# Designing a nanobody against a bacterial ribosome-associated protein

A phenylalanine sat on a strand of the target, a bacterial ribosome-associated protein, just after two acidic residues. Together with a nearby helix and the loop leaving it, this strand formed the site for a nanobody binder. All structures and outcomes here came from a structural model, so they are plausible predictions that no experiment has checked.

Target sequence: MSEAEERPNEGETIQLDKFLKLADLAESGGAAKHLVRSGAIRVNGEVETRRGRKLKHGDVVNVNGEDFVIETTPDTGEADEEAPES

Starting nanobody: QVQLQESGGGLVQAGGSLRLSCAASGRTSSLKTYGWFRQAPGKEREFVTAITRRSGYANYADSVKGRFTISRDNAKNTAYLQMNSLKPEDTAVYYCAGSDRGLGTTEERYDYWGQGTQVTVSS

Backbone model:
């Protein structure tokens, strides 16, 4: 049984491109990168073109005219997969 | 087509808890997102929460954060809404919704809808 240690970045940040993929708003890392670089994404009202932008709890991301308030510690009751280094 | 069937609604005391289920059937292989909306008497239907089937990423309306938790069981094609610390203002018909697209927070993002289940929170 694996130990449940606090994950790095829990309650801190999630990268913009990772958010887009997790929310199924982009089908791949390449699609997410393209979407961000196109200028279609706003963070807290400002256009963001860097896919590695770190999002904090409470940030507002606008995608295709919809606002999403970012939560970095969702309580799903399901263990997250390890952040992949591989 | 996808059919959605809610269950678990009922009467509960303020401060209490209730768990809703939404079972999906039919052509579910393309289904990407479950959502919950609610409609109180005399009000527009409003977004409550949604979860993606693949990753389990969830988004919540401000009014329910910290009290409601959405989850899903992909083997059962079912989504759940755990509602804790219920208040009389949570009284509404709760609708399960589904989409073949990613996470969305508006009604127009969802193509499949259940019939609704009544939740009544007494003071």
């Amino acid at each position: 049984m694996s130990e449940a240690e606090e994950r790095p970045n829990e309650g801190e940040t999630i990268q913009l491109d990772k958010f887009l993929k997790l929310a199924d708003l982009a089908e791949s890392g390449g699609a997410a990168k393209h979407l961000v670089r196109s200028g279609a994404i706003r963070v807290n009202g400002e256009v963001e073109t860097r896919r590695g932008r770190k999002l904090k709890h409470g940030d507002v991301v606008n995608v295709n005219g919809e606002d999403f308030v970012i939560e970095t510690t969702p309580d799903t009751g399901e263990a997250d997969e390890e952040a992949p280094e591989s | 087509q996808v059919q959605l069937q809610e269950s678990g609604g009922g009467l509960v005391q303020a401060g209490g808890s209730l768990r809703l289920s939404c079972a999906a059937s039919g052509r579910t292989s393309s289904l990407k997102t479950y959502g919950w909306f609610r409609q109180a008497p005399g009000k527009e239907r409003e977004f409550v929460t949604a979860i993606t089937r693949r990753s389990g990423y969830a988004n919540y309306a401000d009014s329910v954060k910290g009290r409601f938790t959405i989850s899903r069981d992909n083997a059962k094609n079912t989504a759940y809404l755990q509602m804790n610390s219920l208040k009389p203002e949570d009284t509404a018909v709760y609708y399960c919704a589904g989409s073949d697209r990613g996470l969305g927070t508006t009604e127009e993002r969802y193509d499949y809808w259940g019939q609704g289940t009544q939740v009544t929170v007494s003071s």

Numbering is sequential along each chain and follows no antibody scheme. At the start, the binder's CDR2 loop lay against target Phe19, Leu22 and Ala23 in the helix, while CDR3 reached from Ala23 to Glu66 and Phe68 in the strand. Each step was compared with the baseline, the best design up to that point.

Step 1. Y57D in CDR2 was predicted to weaken binding greatly. Binder Tyr57 had rested on target Phe19 and Leu22, whereas the variant could not be placed reliably. Aspartate is short and costly to strip of water, so it probably suited this greasy patch poorly.

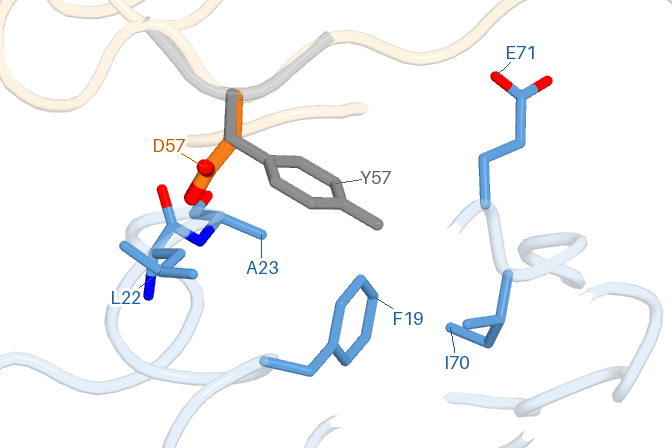
Y57D near target Phe19, Leu22 and Ala23, with the old side chain gray, the new one orange and target residues blue. Here and below, any dashes link polar atoms that lie close in one sampled model; the text goes by what most predictions agree on, which may be fewer bonds.

Step 2. S55I in CDR2 came out far behind in the prediction. Binder Ser55 had touched target Leu22 and hydrogen-bonded to its backbone. Isoleucine gave no dependable complex, perhaps because it added bulk and removed the hydroxyl.

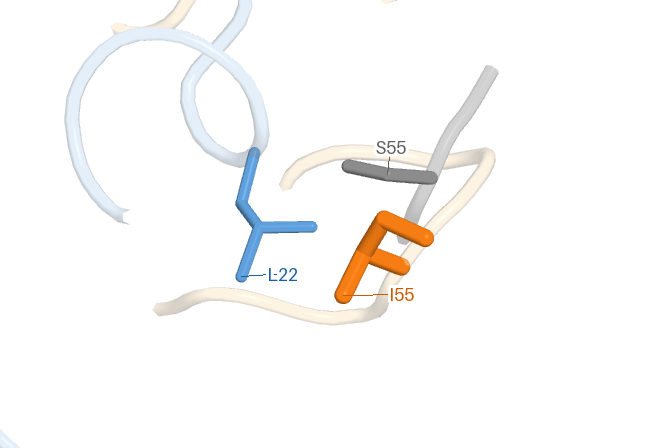
S55I beside target Leu22.

Step 3. With T52P+S55N+T106W, the modelled interface deteriorated sharply. Binder Thr52 and Ser55 in CDR2 had both hydrogen-bonded to the backbone of target Leu22, while Thr106 in CDR3 grazed target Glu66. The new arrangement was uncertain, and no single swap could be blamed.

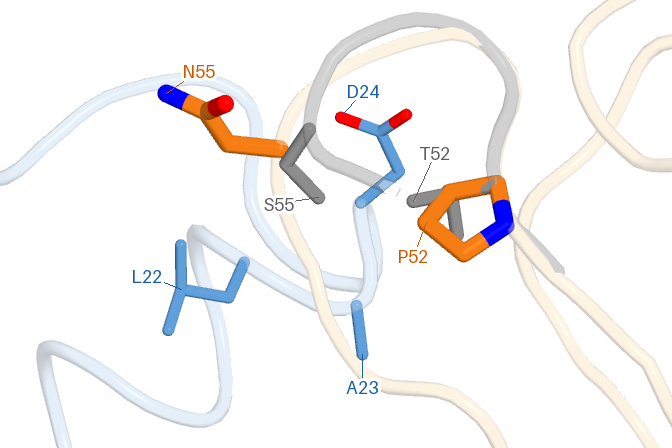
T52P+S55N near target Leu22, Ala23 and Asp24.

Step 4. G102R in CDR3 was predicted to impair binding severely. Binder Gly102 had skimmed target Ala23, Asp24 and Leu25, where the helix gave way to a loop. No convincing pose emerged with arginine, which may have lacked room there.

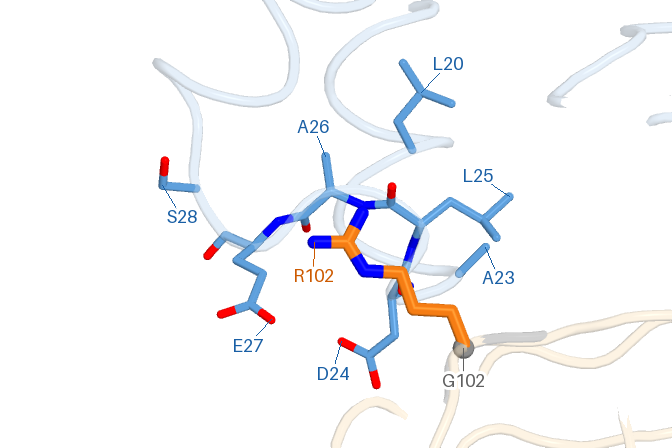
G102R near target Ala23, Asp24, Leu25 and Glu27.

Step 5. G102F was predicted to diminish binding greatly. Glycine's light contact with target Ala23 through Leu25 gave way to an unreliable placement. An uncharged ring fared as poorly as arginine, suggesting that charge alone was not the trouble.

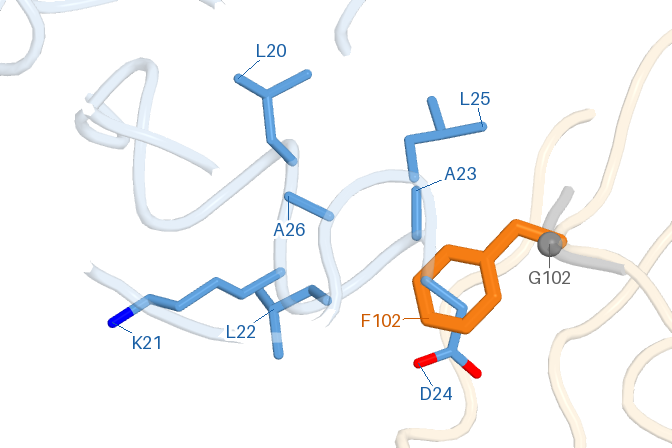
G102F beside target Ala23, Asp24 and Leu25.

Step 6. S55R came out behind in the prediction. The variant's contacts could not be trusted, but arginine, like isoleucine, probably could not reproduce serine's close hydrogen bond to the backbone of target Leu22.

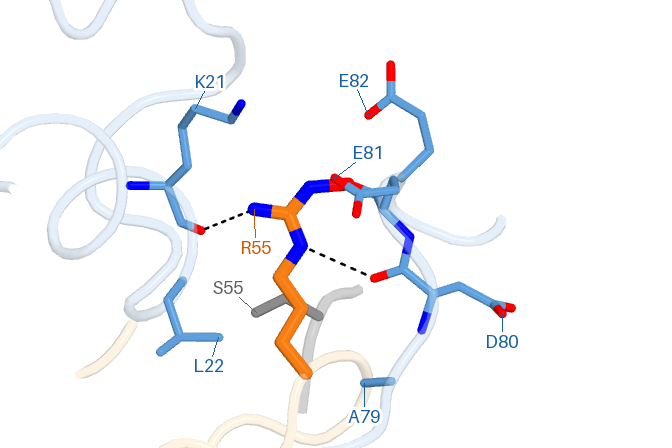
S55R near target Lys21, Leu22 and Ala79 through Glu82.

Step 7. G104H in CDR3 was predicted to weaken binding. Binder Gly104 had only brushed target Glu66, and the histidine variant had no well-defined pose. Its ring may have been too large for this part of the loop.

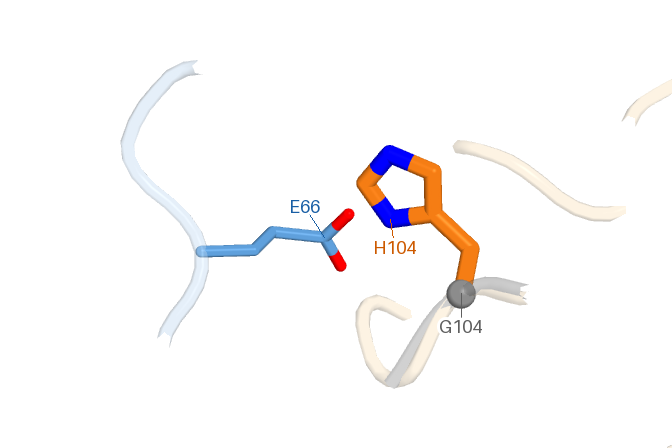
G104H beside target Glu66.

Step 8. With G102N, the modelled interface deteriorated badly. Even a modest polar side chain left the placement uncertain, where glycine had lain lightly against target Ala23 through Leu25. Space there seemed very limited.

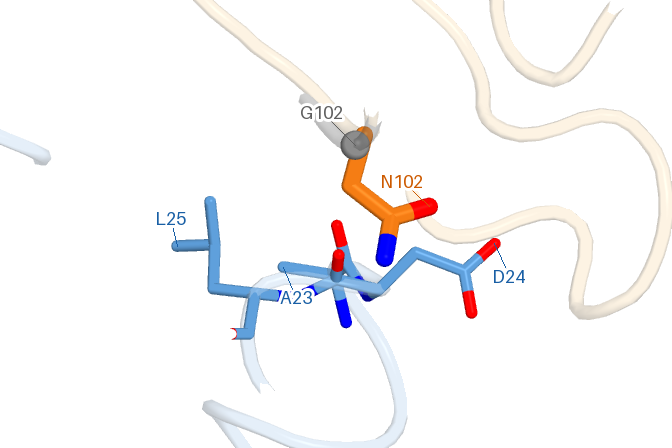
G102N near target Ala23, Asp24 and Leu25.

Step 9. T106S left predicted binding essentially unchanged. Binder Thr106 had scarcely reached target Glu66, whereas Ser106 hydrogen-bonded to it through the backbone. Meanwhile, binder Lys32 in CDR1 lost its salt bridge to target Glu27, possibly offsetting the gain. The starting design remained the baseline.

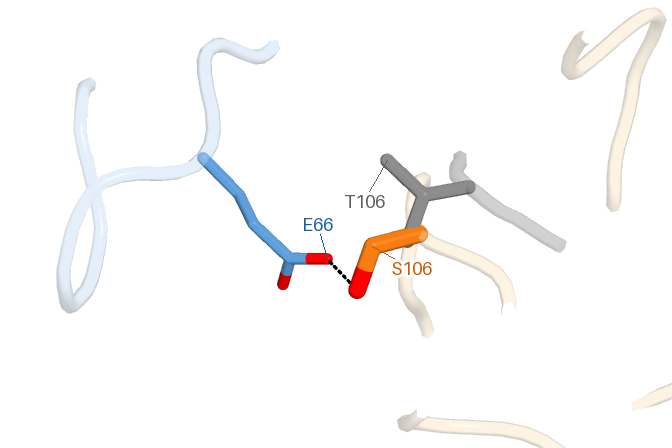
T106S beside target Glu66.

Step 10. G102P came out far behind in the prediction. No credible arrangement replaced glycine's faint contact with target Ala23 through Leu25. Proline both adds bulk and restricts the backbone, so the loop may have needed glycine's flexibility as well as its size.

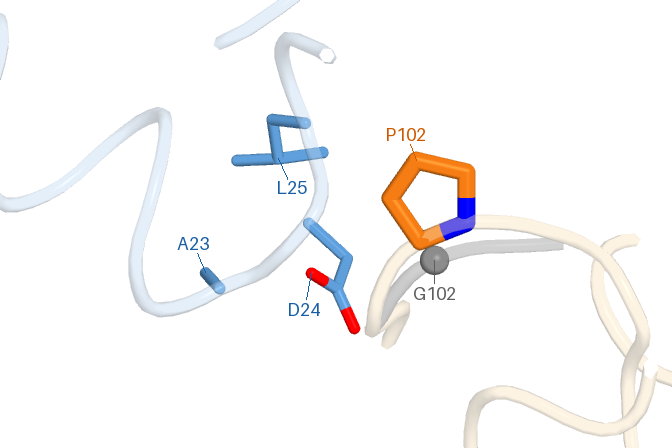
G102P near target Ala23, Asp24 and Leu25.

Step 11. N59I+G104S+T105H was predicted to strengthen binding and became the baseline. In CDR2, binder Asn59 had hydrogen-bonded to the backbone of target Val69; Ile59 instead packed against target Phe68. In CDR3, Ser104 formed a hydrogen bond to target Glu66, which glycine had hardly touched. Binder His105 kept threonine's backbone hydrogen bond to Glu66 and its contact with Phe68, but traded the side-chain bond to Glu66 for packing there and a bond to the backbone of target Asp67. Nonpolar cover for the ring and polar partners for its neighbours plausibly suited this strand, though no swap could be credited alone.

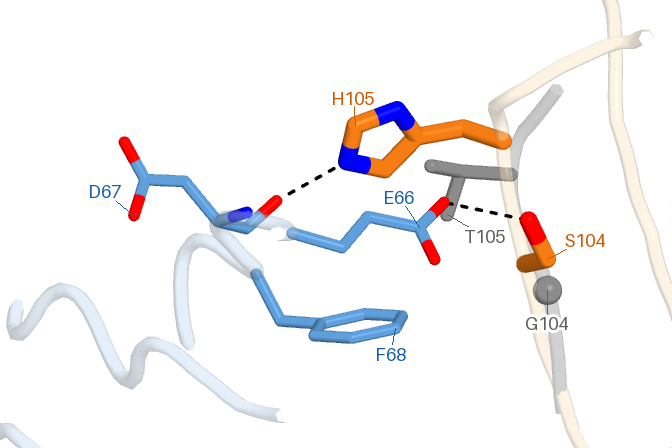
G104S+T105H beside target Glu66, Asp67 and Phe68.

Step 12. L103F in CDR3 was predicted to impair binding heavily. Binder Leu103 had bridged helix and strand, touching target Ala23 and Phe68 and sharing a backbone-to-backbone hydrogen bond with Ala23. Phenylalanine yielded no reliable pose, suggesting that shape mattered as well as hydrophobicity.

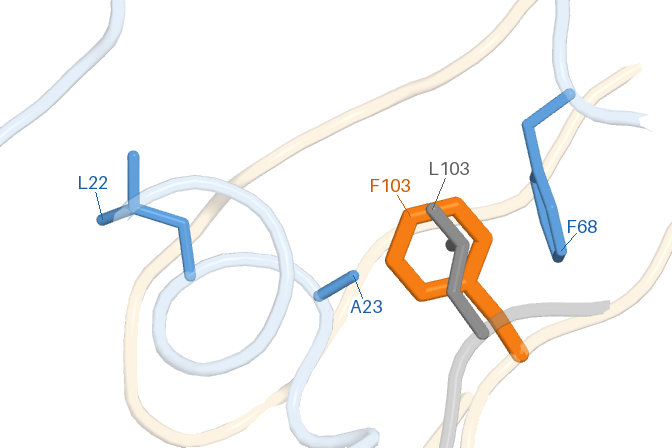
L103F near target Leu22, Ala23 and Phe68.

Step 13. Y57L came out ahead in the prediction and was carried forward. Binder Leu57 retained tyrosine's contacts with target Phe19 and Leu22 and added Ala23. The nanobody shifted, and its framework Lys65 stopped packing against target Glu71. A compact nonpolar side chain probably nestled more closely against the helix.

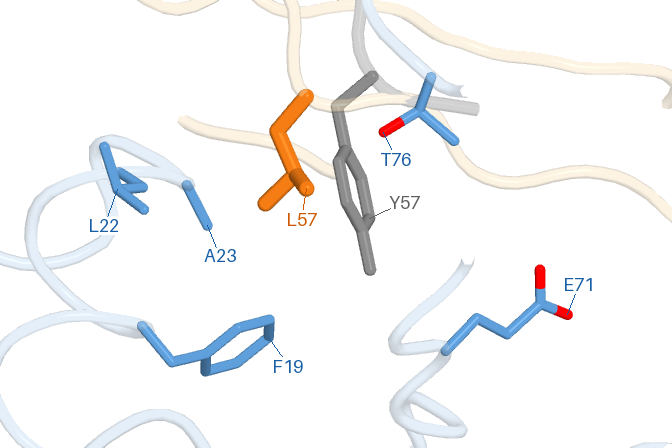
Y57L beside target Phe19, Leu22 and Ala23.

Step 14. With T52V, the modelled interface improved, and the swap joined the baseline. By then, binder Thr52 had lost its initial hydrogen bond and only rested on target Ala23. Val52 touched both Ala23 and Asp24 as the pose moved again. Valine has a methyl in place of threonine's hydroxyl, which may have avoided burying an unpartnered polar group.

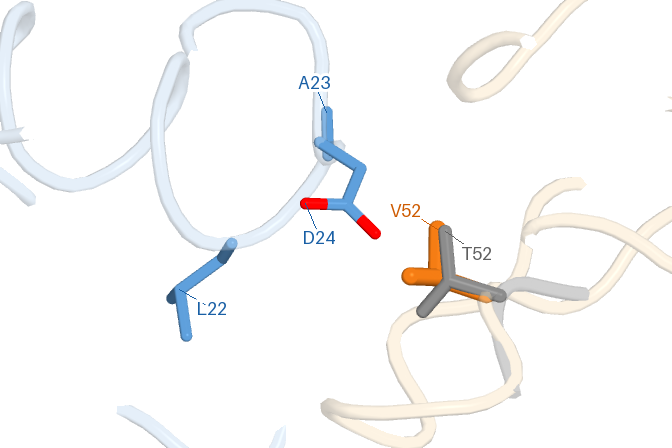
T52V near target Leu22, Ala23 and Asp24.

Step 15. G102F, now on the updated baseline, was predicted to weaken binding drastically. Binder Gly102 had still only grazed target Ala23 through Leu25, and the variant again could not be positioned with confidence. The intervening swaps had apparently opened no room.

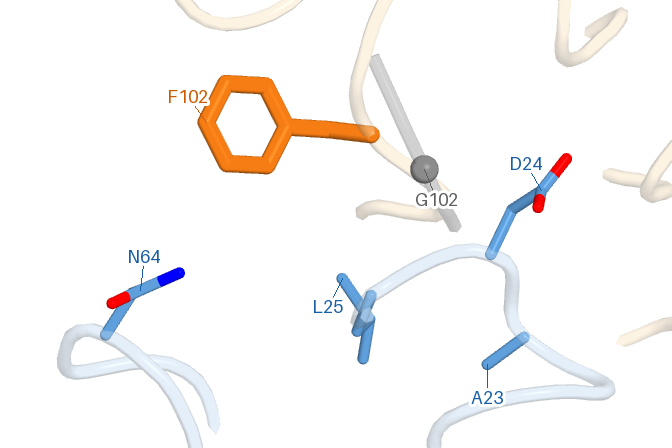
G102F near target Ala23, Asp24, Leu25 and Asn64.

Step 16. L57N was predicted to diminish binding steeply. Binder Leu57 had covered target Phe19, Leu22 and Ala23, while asparagine left the complex ill-defined. The two side chains are similar in size, so polarity was the likely cause, consistent with aspartate in step 1.

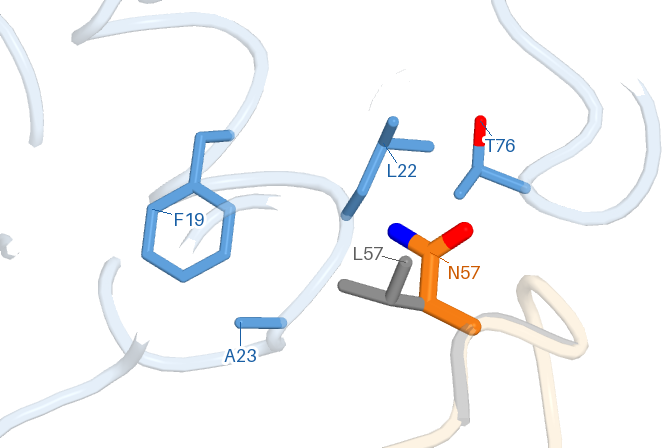
L57N beside target Phe19, Leu22 and Ala23.

Step 17. K32N+L103Y+H105Y came out far behind in the prediction. In the baseline, binder Lys32 had leaned on target Asp24, Leu103 on target Ala23 and Phe68, and His105 had engaged target Glu66 and Asp67. The variant had no trustworthy pose. Step 12 made the ring at position 103 a suspect, but the three effects could not be separated.

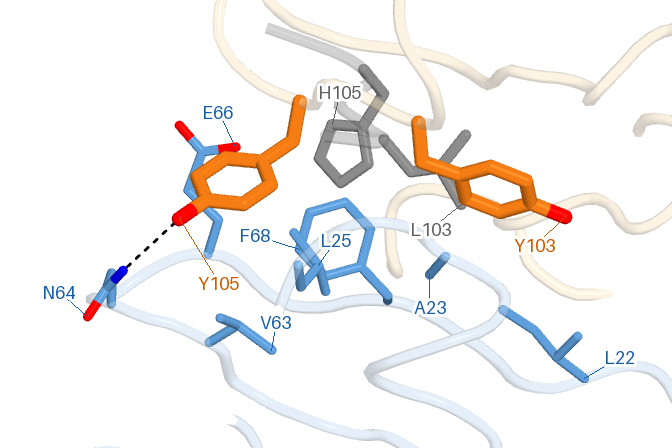
L103Y+H105Y near target Ala23, Glu66 and Phe68.

The best design was the baseline from step 14, carrying T52V+Y57L+N59I+G104S+T105H. It came out far ahead of the start in the prediction, with a confidently modelled interface.

Final nanobody: QVQLQESGGGLVQAGGSLRLSCAASGRTSSLKTYGWFRQAPGKEREFVTAIVRRSGLAIYADSVKGRFTISRDNAKNTAYLQMNSLKPEDTAVYYCAGSDRGLSHTEERYDYWGQGTQVTVSS

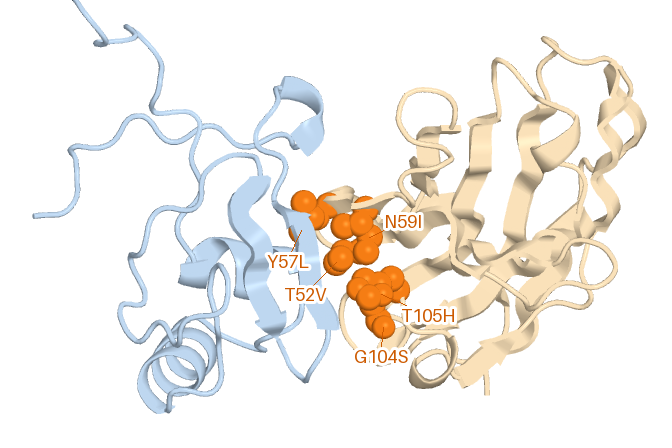
The final complex, with the target pale blue, the binder pale orange and side chains that differ from the start as orange spheres.

Against this target, the predictions favored aliphatic side chains over the nonpolar core of the site: binder Val52 and Leu57 on the helix, Ile59 on target Phe68, and Leu103 spanning both. Binder Ser55 supplied a small hydrogen-bonding partner for the backbone of target Leu22, and glycine was preferred to every replacement tried at binder position 102.

Along the acidic edge, the favored design offered polar and basic partners. Binder Ser104, His105 and Thr106 hydrogen-bonded to target Glu66, while binder Arg109 and Lys65 formed salt bridges with target Glu66 and Glu71, respectively. Those two basic residues were never varied, and Ile59, Ser104 and His105 were supported only as a group. In the binder, the predictions disfavored short polar or acidic residues at 57, bulky ones at 55, aromatic rings at 103, histidine at 104 and giving up Gly102, however slight its contacts looked.